Scientist: The target is bacterial ribosomal protein uL18: MKNITSQQRRLRRRMRSRSRMNGSATTPRISVFRSLRGMYAQLIDDENSKILTSVNSKTDFDKAEDVGERKGKVAVAFVLGKKLALKAKELNITSAVFDRSGYLYHGRVQAVAEGARENGLQF

The starting design is an 85-residue minibinder: QEEEEEEEARFFREHQEAKRRFYQRLEEGADLETQLRNFEAFRRIHQEYARRFGNTENYRRAFDNGTMAAFLADQAEELEERARQ

This is the structural model for those sequences.
């Protein structure tokens, strides 16, 4: 029979917390920031504590992009995801892990993911 | 030089943890006061990160053209507006 000590519980909590920050240079973590007015996303290499690239909805939005039937903030988020995938491709990155910590997977967050997948980023 | 890089990595991790904590509590439906406290903690960590490391290549790659500062200002306005109501 195993007794879980206070030390072992602390270690398990640390391990679970660190597993959510599991990006690497070859499979970076997609981290998303959102507000009422915009979105920002990053590809993060947690192993080297580096941000590999980022996109911002206010500076990286391209009105000419095909957004399907998406409108408003969801369309902006979709374009942002497409741009993130293009920047990933420039870095020879084709796979990522999507950081869902603190977010429900719907609306703008879902649109970022859909846009990134449309331009070839796998997660 | 190695000490500076290790300190930058520490600030990076603290920044990522503060962001995660703020947004986690937001999605959990924390009350406005808790949201404000966690946002202020995140904002403070970002400001110190920017002050200490804002001229590094890693920071510029991550936060080019002051985009994170503008984003945090938008978020602060949103929370302050809710607090007045």
């Amino acid at each position: 029979m195993k007794n879980i000590t206070s030390q072992q519980r602390r270690l398990r909590r640390r391990m679970r917390s660190r597993s959510r920050m599991n990006g690497s240079a070859t499979t970076p973590r997609i981290s998303v920031f959102r507000s009422l007015r915009g979105m920002y996303a990053q590809l993060i290499d947690d192993e080297n504590s580096k941000i590999l690239t980022s996109v911002n909805s206010k500076t990286d939005f391209d009105k000419a992009e095909d957004v399907g039937e998406r409108k408003g903030k969801v369309a902006v988020a979709f374009v942002l995801g497409k741009k993130l995938a293009l920047k990933a491709k420039e870095l020879n990155i084709t796979s990522a892990v999507f950081d869902r910590s603190g977010y429900l997977y719907h609306g703008r967050v879902q649109a970022v993911a859909e846009g990134a997948r449309e331009n070839g980023l796998q997660f | 030089q190695e000490e500076e890089e290790e300190e930058e990595a520490r600030f990076f991790r603290e920044h990522q943890e503060a962001k995660r904590r703020f947004y986690q509590r937001l999605e959990e439906g924390a009350d406005l006061e808790t949201q404000l406290r966690n946002f202020e903690a995140f904002r403070r960590i970002h400001q110190e990160y920017a002050r200490r490391f804002g001229n590094t290549e890693n920071y510029r790659r991550a936060f080019d053209n002051g985009t994170m500062a503008a984003f945090l200002a938008d978020q602060a306005e949103e929370l302050e507006e809710r607090a007045r109501q």

Where do they meet?

Colleague: Binder helices 1, 3 and 4 cover target strands bearing Phe33, Tyr40, Ile44 and Ile51, plus neighbouring loops. Every structure and binding outcome here is computed, not measured.

Scientist: Each round builds on the best design so far. What does Arg20Val/Glu27Arg/Phe71Arg do?

Colleague: Predicted affinity falls sharply. Binder Arg20 lay against target Met21 and Ser101, Glu27 against target Gly102, and Phe71 against target Phe33, Arg34 and Ser35. The variant cannot be placed reliably, but trading an aromatic ring for a positive charge beside Arg34 may contribute.

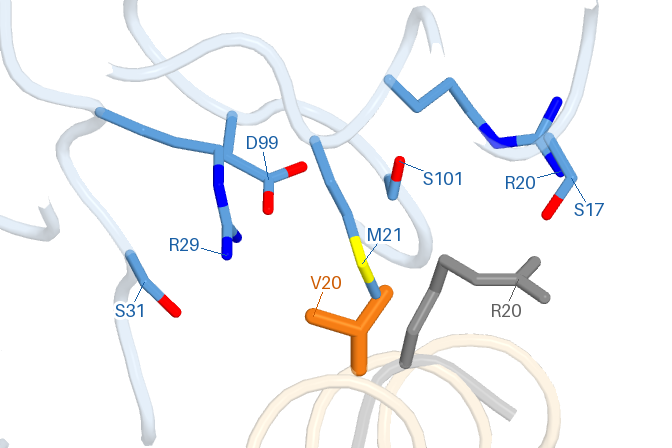
Arg20Val on the earlier pose near target Arg20, Met21 and Ser101, with the old side chain gray, the new orange and target residues blue. Each close-up shows one of several predicted models, with close polar atoms joined by dashes; the discussion ignores those that don't recur across predictions.

Scientist: And Ala9Leu/Glu27Pro/Phe71Met?

Colleague: Computed binding goes down, and the new contacts are uncertain. Binder Ala9 only grazed target Ser49. Proline could distort helix 1, while methionine lacks the flat ring that met target Phe33.

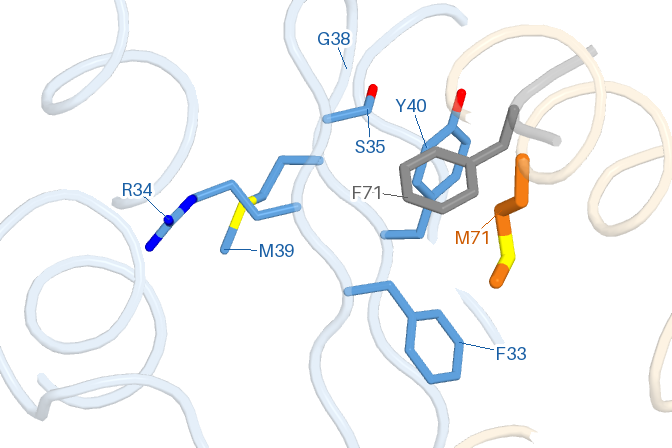
Phe71Met beside target Phe33, Arg34 and Ser35.

Scientist: What about Tyr23Gln/Gln24Leu/Asp74Tyr?

Colleague: That is predicted to impair binding severely. Binder Tyr23 rested on target Gly102 and Tyr103, with Gln24 at the fringe, and binder Asp74 formed a salt bridge with target Arg37. No dependable pose emerges; losing both the ring and the charge pair is a plausible cause.

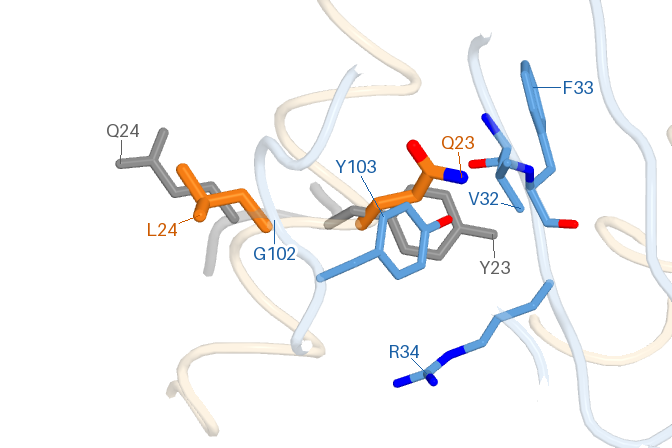
Tyr23Gln/Gln24Leu on the earlier pose, near target Gly102 and Tyr103.

Scientist: How does Arg13Asn/Glu17Met/Glu78Lys fare?

Colleague: Predicted affinity falls. Binder Arg13 hydrogen-bonded to target Ser49, while Glu17 and Glu78 touched target Met21 and Leu36, respectively. The new arrangement is unresolved, though asparagine may be too short and lysine may repel target Arg37.

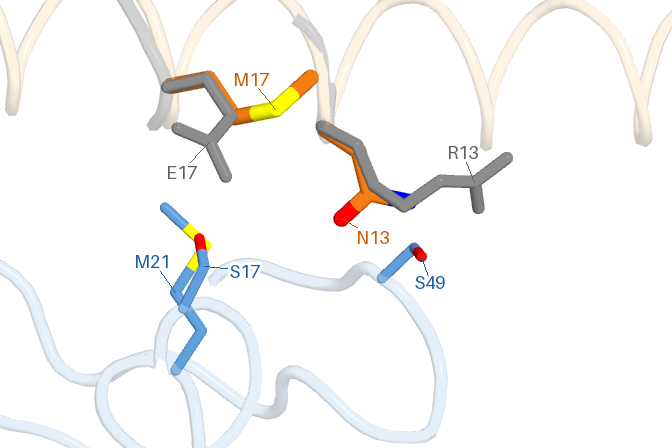
Arg13Asn/Glu17Met on the earlier pose, near target Ser49 and Met21.

Scientist: And Phe63Ala/Glu78Leu?

Colleague: Computed binding drops, without a trustworthy pose. Binder Phe63 only brushed target Tyr40, Gln42 and Ile51, and leucine should suit target Leu36, so the contacts don't explain this result.

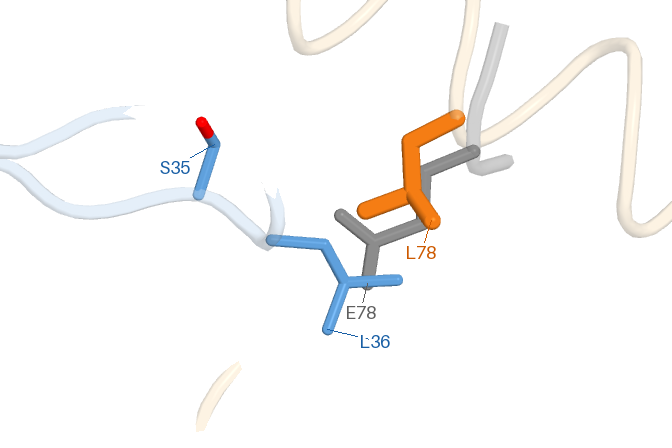
Glu78Leu beside target Ser35 and Leu36.

Scientist: What happens with Phe12Glu/Asn58Glu/Phe71Gln?

Colleague: There is a large fall in predicted affinity. Binder Phe12 nestled among target Ile44, Ser49, Lys50 and Ile51, and binder Asn58 hydrogen-bonded to that Ile51's backbone. Placement is uncertain, but making both phenylalanines polar probably sacrifices hydrophobic packing.

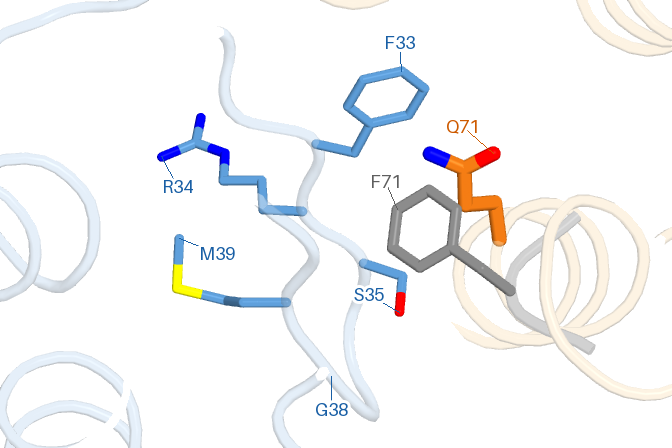
Phe71Gln on the earlier pose, near target Phe33 and Arg34.

Scientist: And Arg13Ala/Lys19Glu?

Colleague: The pair is predicted to impair binding. Binder Lys19 hydrogen-bonded to target Ser31 and lay along Phe33. Glutamate is shorter and oppositely charged, and alanine cannot keep the side-chain bond to target Ser49. Either could matter, as the new geometry is unclear.

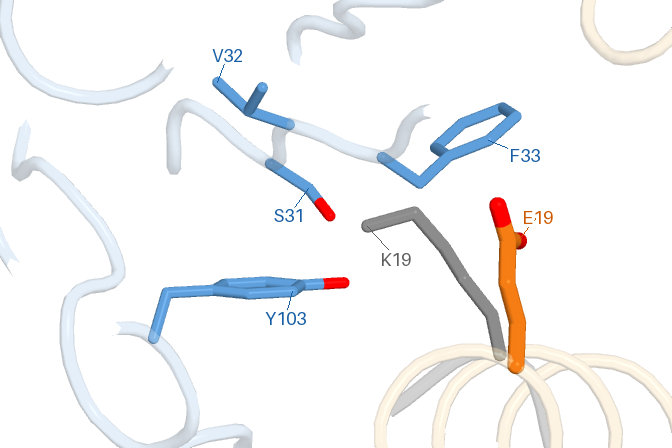
Lys19Glu near target Ser31 and Phe33.

Scientist: What does Tyr23Leu/Arg61Gln do?

Colleague: Predicted affinity rises greatly, and both substitutions carry forward. Binder Leu23 meets target Phe33 and Tyr103, where tyrosine met Gly102 and Tyr103; a compact hydrophobic group may fit those rings better. Binder Arg61 had bonded to target Ile51 and Ser54, whereas Gln61 merely skims Ile51.

The binder also shifts. Its Asn58 loses the bond to target Ile51, but its Lys19, Thr67 and Asp74 gain hydrogen bonds to target Gln42, Ser54 and Tyr40, respectively. Neither substitution can be credited alone.

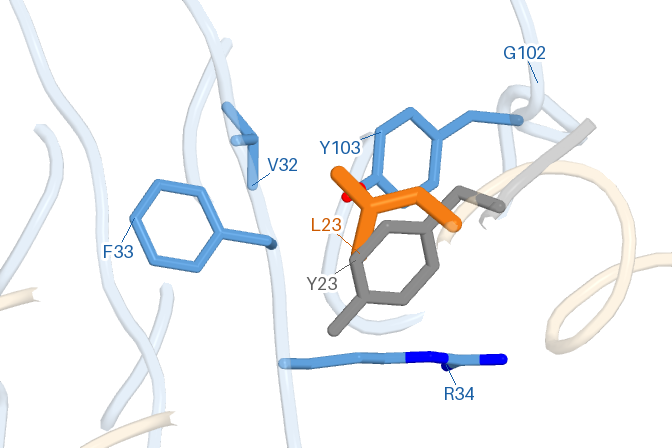
Tyr23Leu among target Phe33, Gly102 and Tyr103.

Scientist: From there, what about Glu27Met/Ala62Ser/Phe71Pro?

Colleague: Computed binding goes down. Binder Met27 stays against target Gly102 and Tyr103 but lacks the salt bridge Glu27 now makes with target Arg34. Binder Pro71 also loses Arg34 and may bend helix 4. A new hydrogen bond from binder Ser62 to target Ile51's backbone apparently cannot compensate.

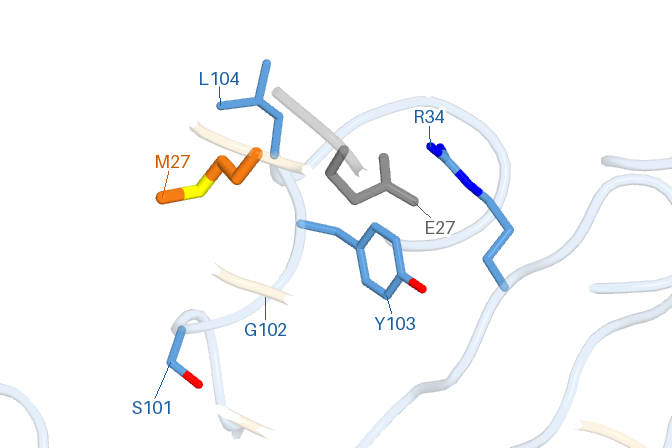
Glu27Met near target Arg34, Gly102 and Tyr103.

Scientist: And Leu23Arg/Gln24Lys/Ala70Phe?

Colleague: Predicted affinity falls steeply. Binder Arg23 keeps both aromatic neighbours and adds hydrogen bonds to target Tyr103 and the Val32 backbone, while binder Phe70 reaches target Tyr40 and Lys58. However, binder positions 24 and 27 lose target Gly102. Partly burying a charge at 23 may cost more than the new bonds repay.

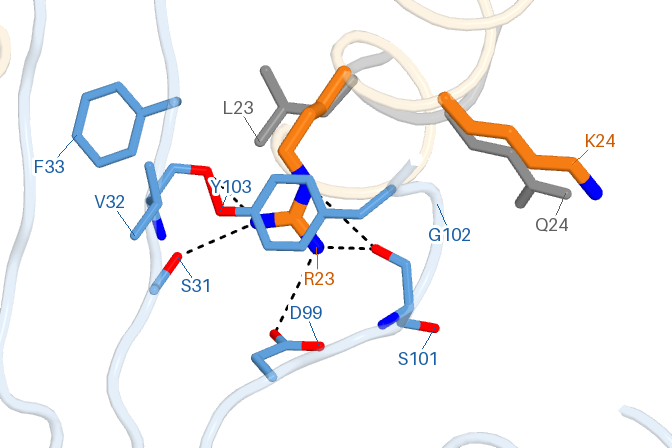
Leu23Arg/Gln24Lys near target Val32, Phe33, Gly102 and Tyr103.

Scientist: How about Phe12Tyr/Glu17Arg/Ala70Thr?

Colleague: This round is predicted to impair binding. Binder Tyr12 gains a hydrogen bond to target Asp46 but loses Lys50, and binder Thr70 meets target Tyr40 and Lys58. Binder positions 16 and 17 both let go of target Met21. Perhaps the added positive charge suits this arginine-rich region poorly.

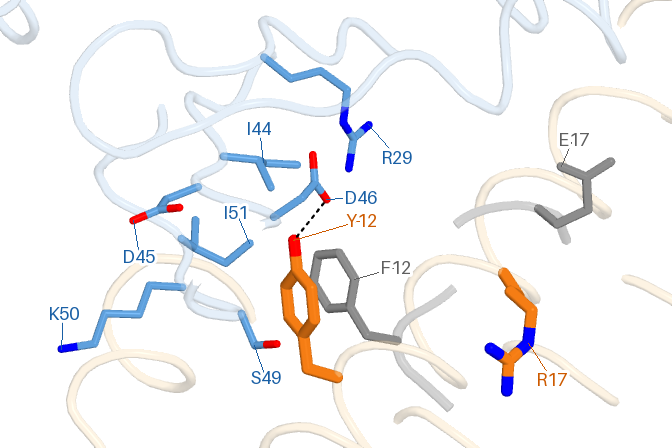
Phe12Tyr/Glu17Arg with target Ile44, Asp46 and Ile51.

Scientist: And Gln24Arg/Glu27Ala/Asn65Asp?

Colleague: Computed binding goes up, making this the best design so far. The contacts don't readily say why. Binder positions 24 and 27 loosen against target Gly102, the salt bridge to target Arg34 disappears, and Asp65, in a binder loop, just grazes target Ser54. Binder Gln16 trades target Met21 for Ile44, and binder Arg20 settles against target Arg29 despite their like charges.

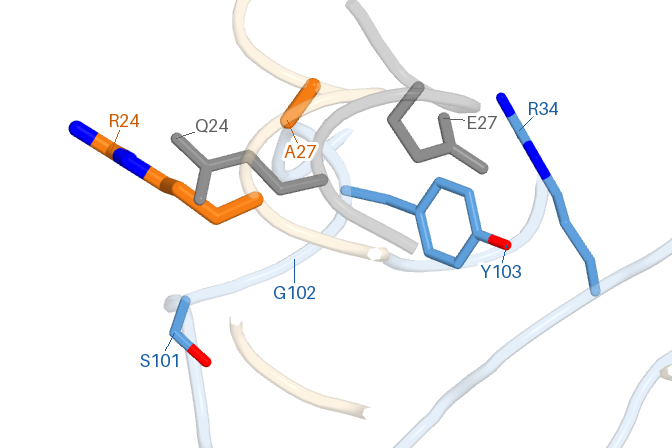
Gln24Arg/Glu27Ala near target Arg34, Ser101 and Gly102.

Scientist: What comes of His15Leu/Asn58Gln?

Colleague: Predicted affinity falls. Binder His15 had no lasting target contact, Asn58 only brushed target Lys50, and neither replacement holds a contact. The effect may be indirect: binder Lys19 and Met68 lose target Phe33, and binder Gln16 loses target Ile44.

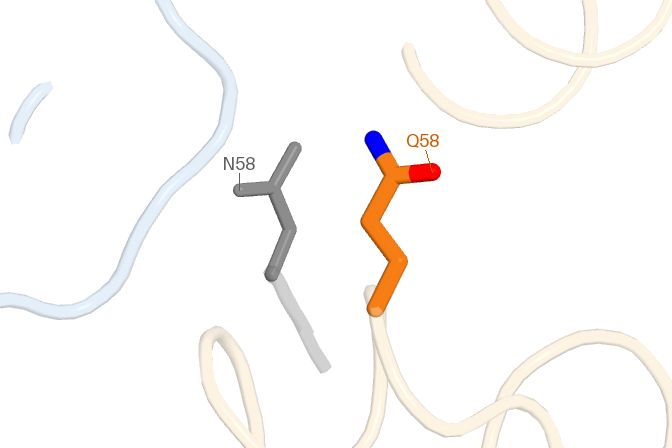
Asn58Gln, with the old binder laid onto the new pose and no target residue close enough to draw.

Scientist: And Ala27Lys/Ala62Gln?

Colleague: Computed binding declines. Binder Lys27 and Gln62 add hydrogen bonds to the backbones of target Arg100 and Ile51, respectively, and touch more surface than the alanines did. Yet binder Lys19 again leaves target Phe33, suggesting that longer side chains here disturb central packing.

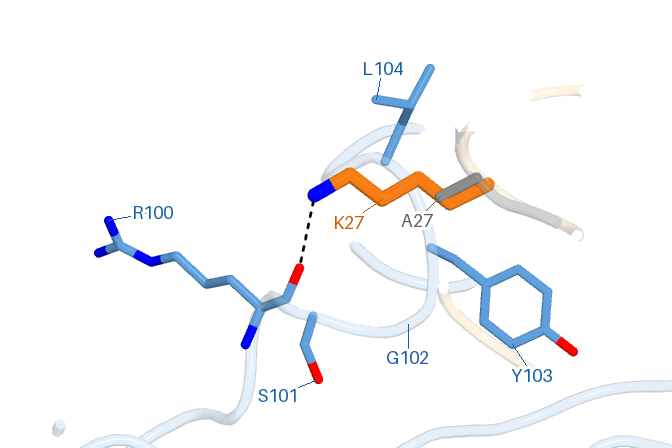
Ala27Lys near target Arg100, Tyr103 and Leu104.

Scientist: What about Phe12Leu/Phe71Ala?

Colleague: Together they are predicted to impair binding greatly, leaving no reliable pose. Binder Phe12 covered target Ile44 and Ile51, and Phe71 covered target Phe33, Arg34 and Tyr40. Both replacements are nonpolar, so size or ring shape probably matters at one or both positions.

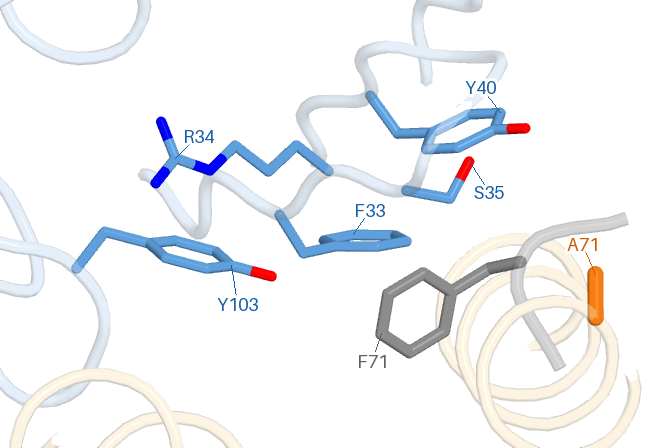
Phe71Ala on the earlier pose, near target Phe33, Arg34 and Tyr40.

Scientist: And Arg24Tyr/Ala70Gln?

Colleague: Predicted affinity goes down. Binder Tyr24 reaches target Met15, where arginine skimmed Ser101 and Gly102. Binder Gln70 keeps target Tyr40 and adds a hydrogen bond to Asn56. Binder Gln16 loses target Ile44, which may offset those gains.

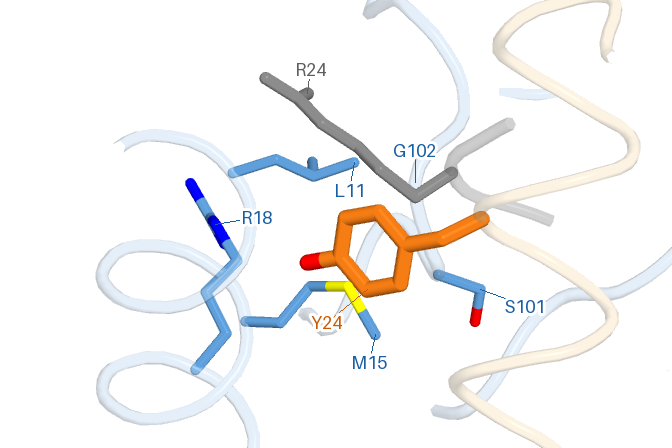
Arg24Tyr near target Met15, Ser101 and Gly102.

Scientist: Which design comes out best overall?

Colleague: The one carrying Tyr23Leu/Gln24Arg/Glu27Ala/Arg61Gln/Asn65Asp, with a confidently modelled interface and predicted binding far above the start: QEEEEEEEARFFREHQEAKRRFLRRLAEGADLETQLRNFEAFRRIHQEYARRFGNTENYRQAFDDGTMAAFLADQAEELEERARQ

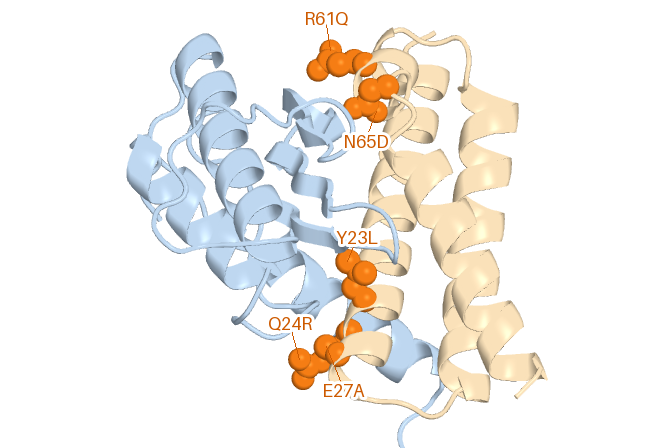
The final complex, with the target pale blue, the binder pale orange and the substituted side chains as orange spheres.

Scientist: So what does this target want from a binder?

Colleague: The predictions favor hydrophobic cover for its strands: binder Phe12 over target Ile44 and Ile51, binder Phe71 against target Phe33 and Tyr40, and compact binder Leu23 against target Phe33 and Tyr103. Binder Thr67 and Met68 also flank that Phe33.

Around this core, the favored design uses polar side chains. Binder Gln16 hydrogen-bonds to target Arg29, and Lys19 to target Ser31 and Gln42. Binder Arg20, Asp74 and Glu77 form salt bridges with target Asp99, Lys58 and Arg37, respectively.

Because substitutions came in groups, individual preferences remain inferences. The predictions argue against shrinking the binder's Phe12 and Phe71 or making them polar, placing charge at its position 23, putting proline in its helices, and adding peripheral hydrogen bonds at the expense of central packing.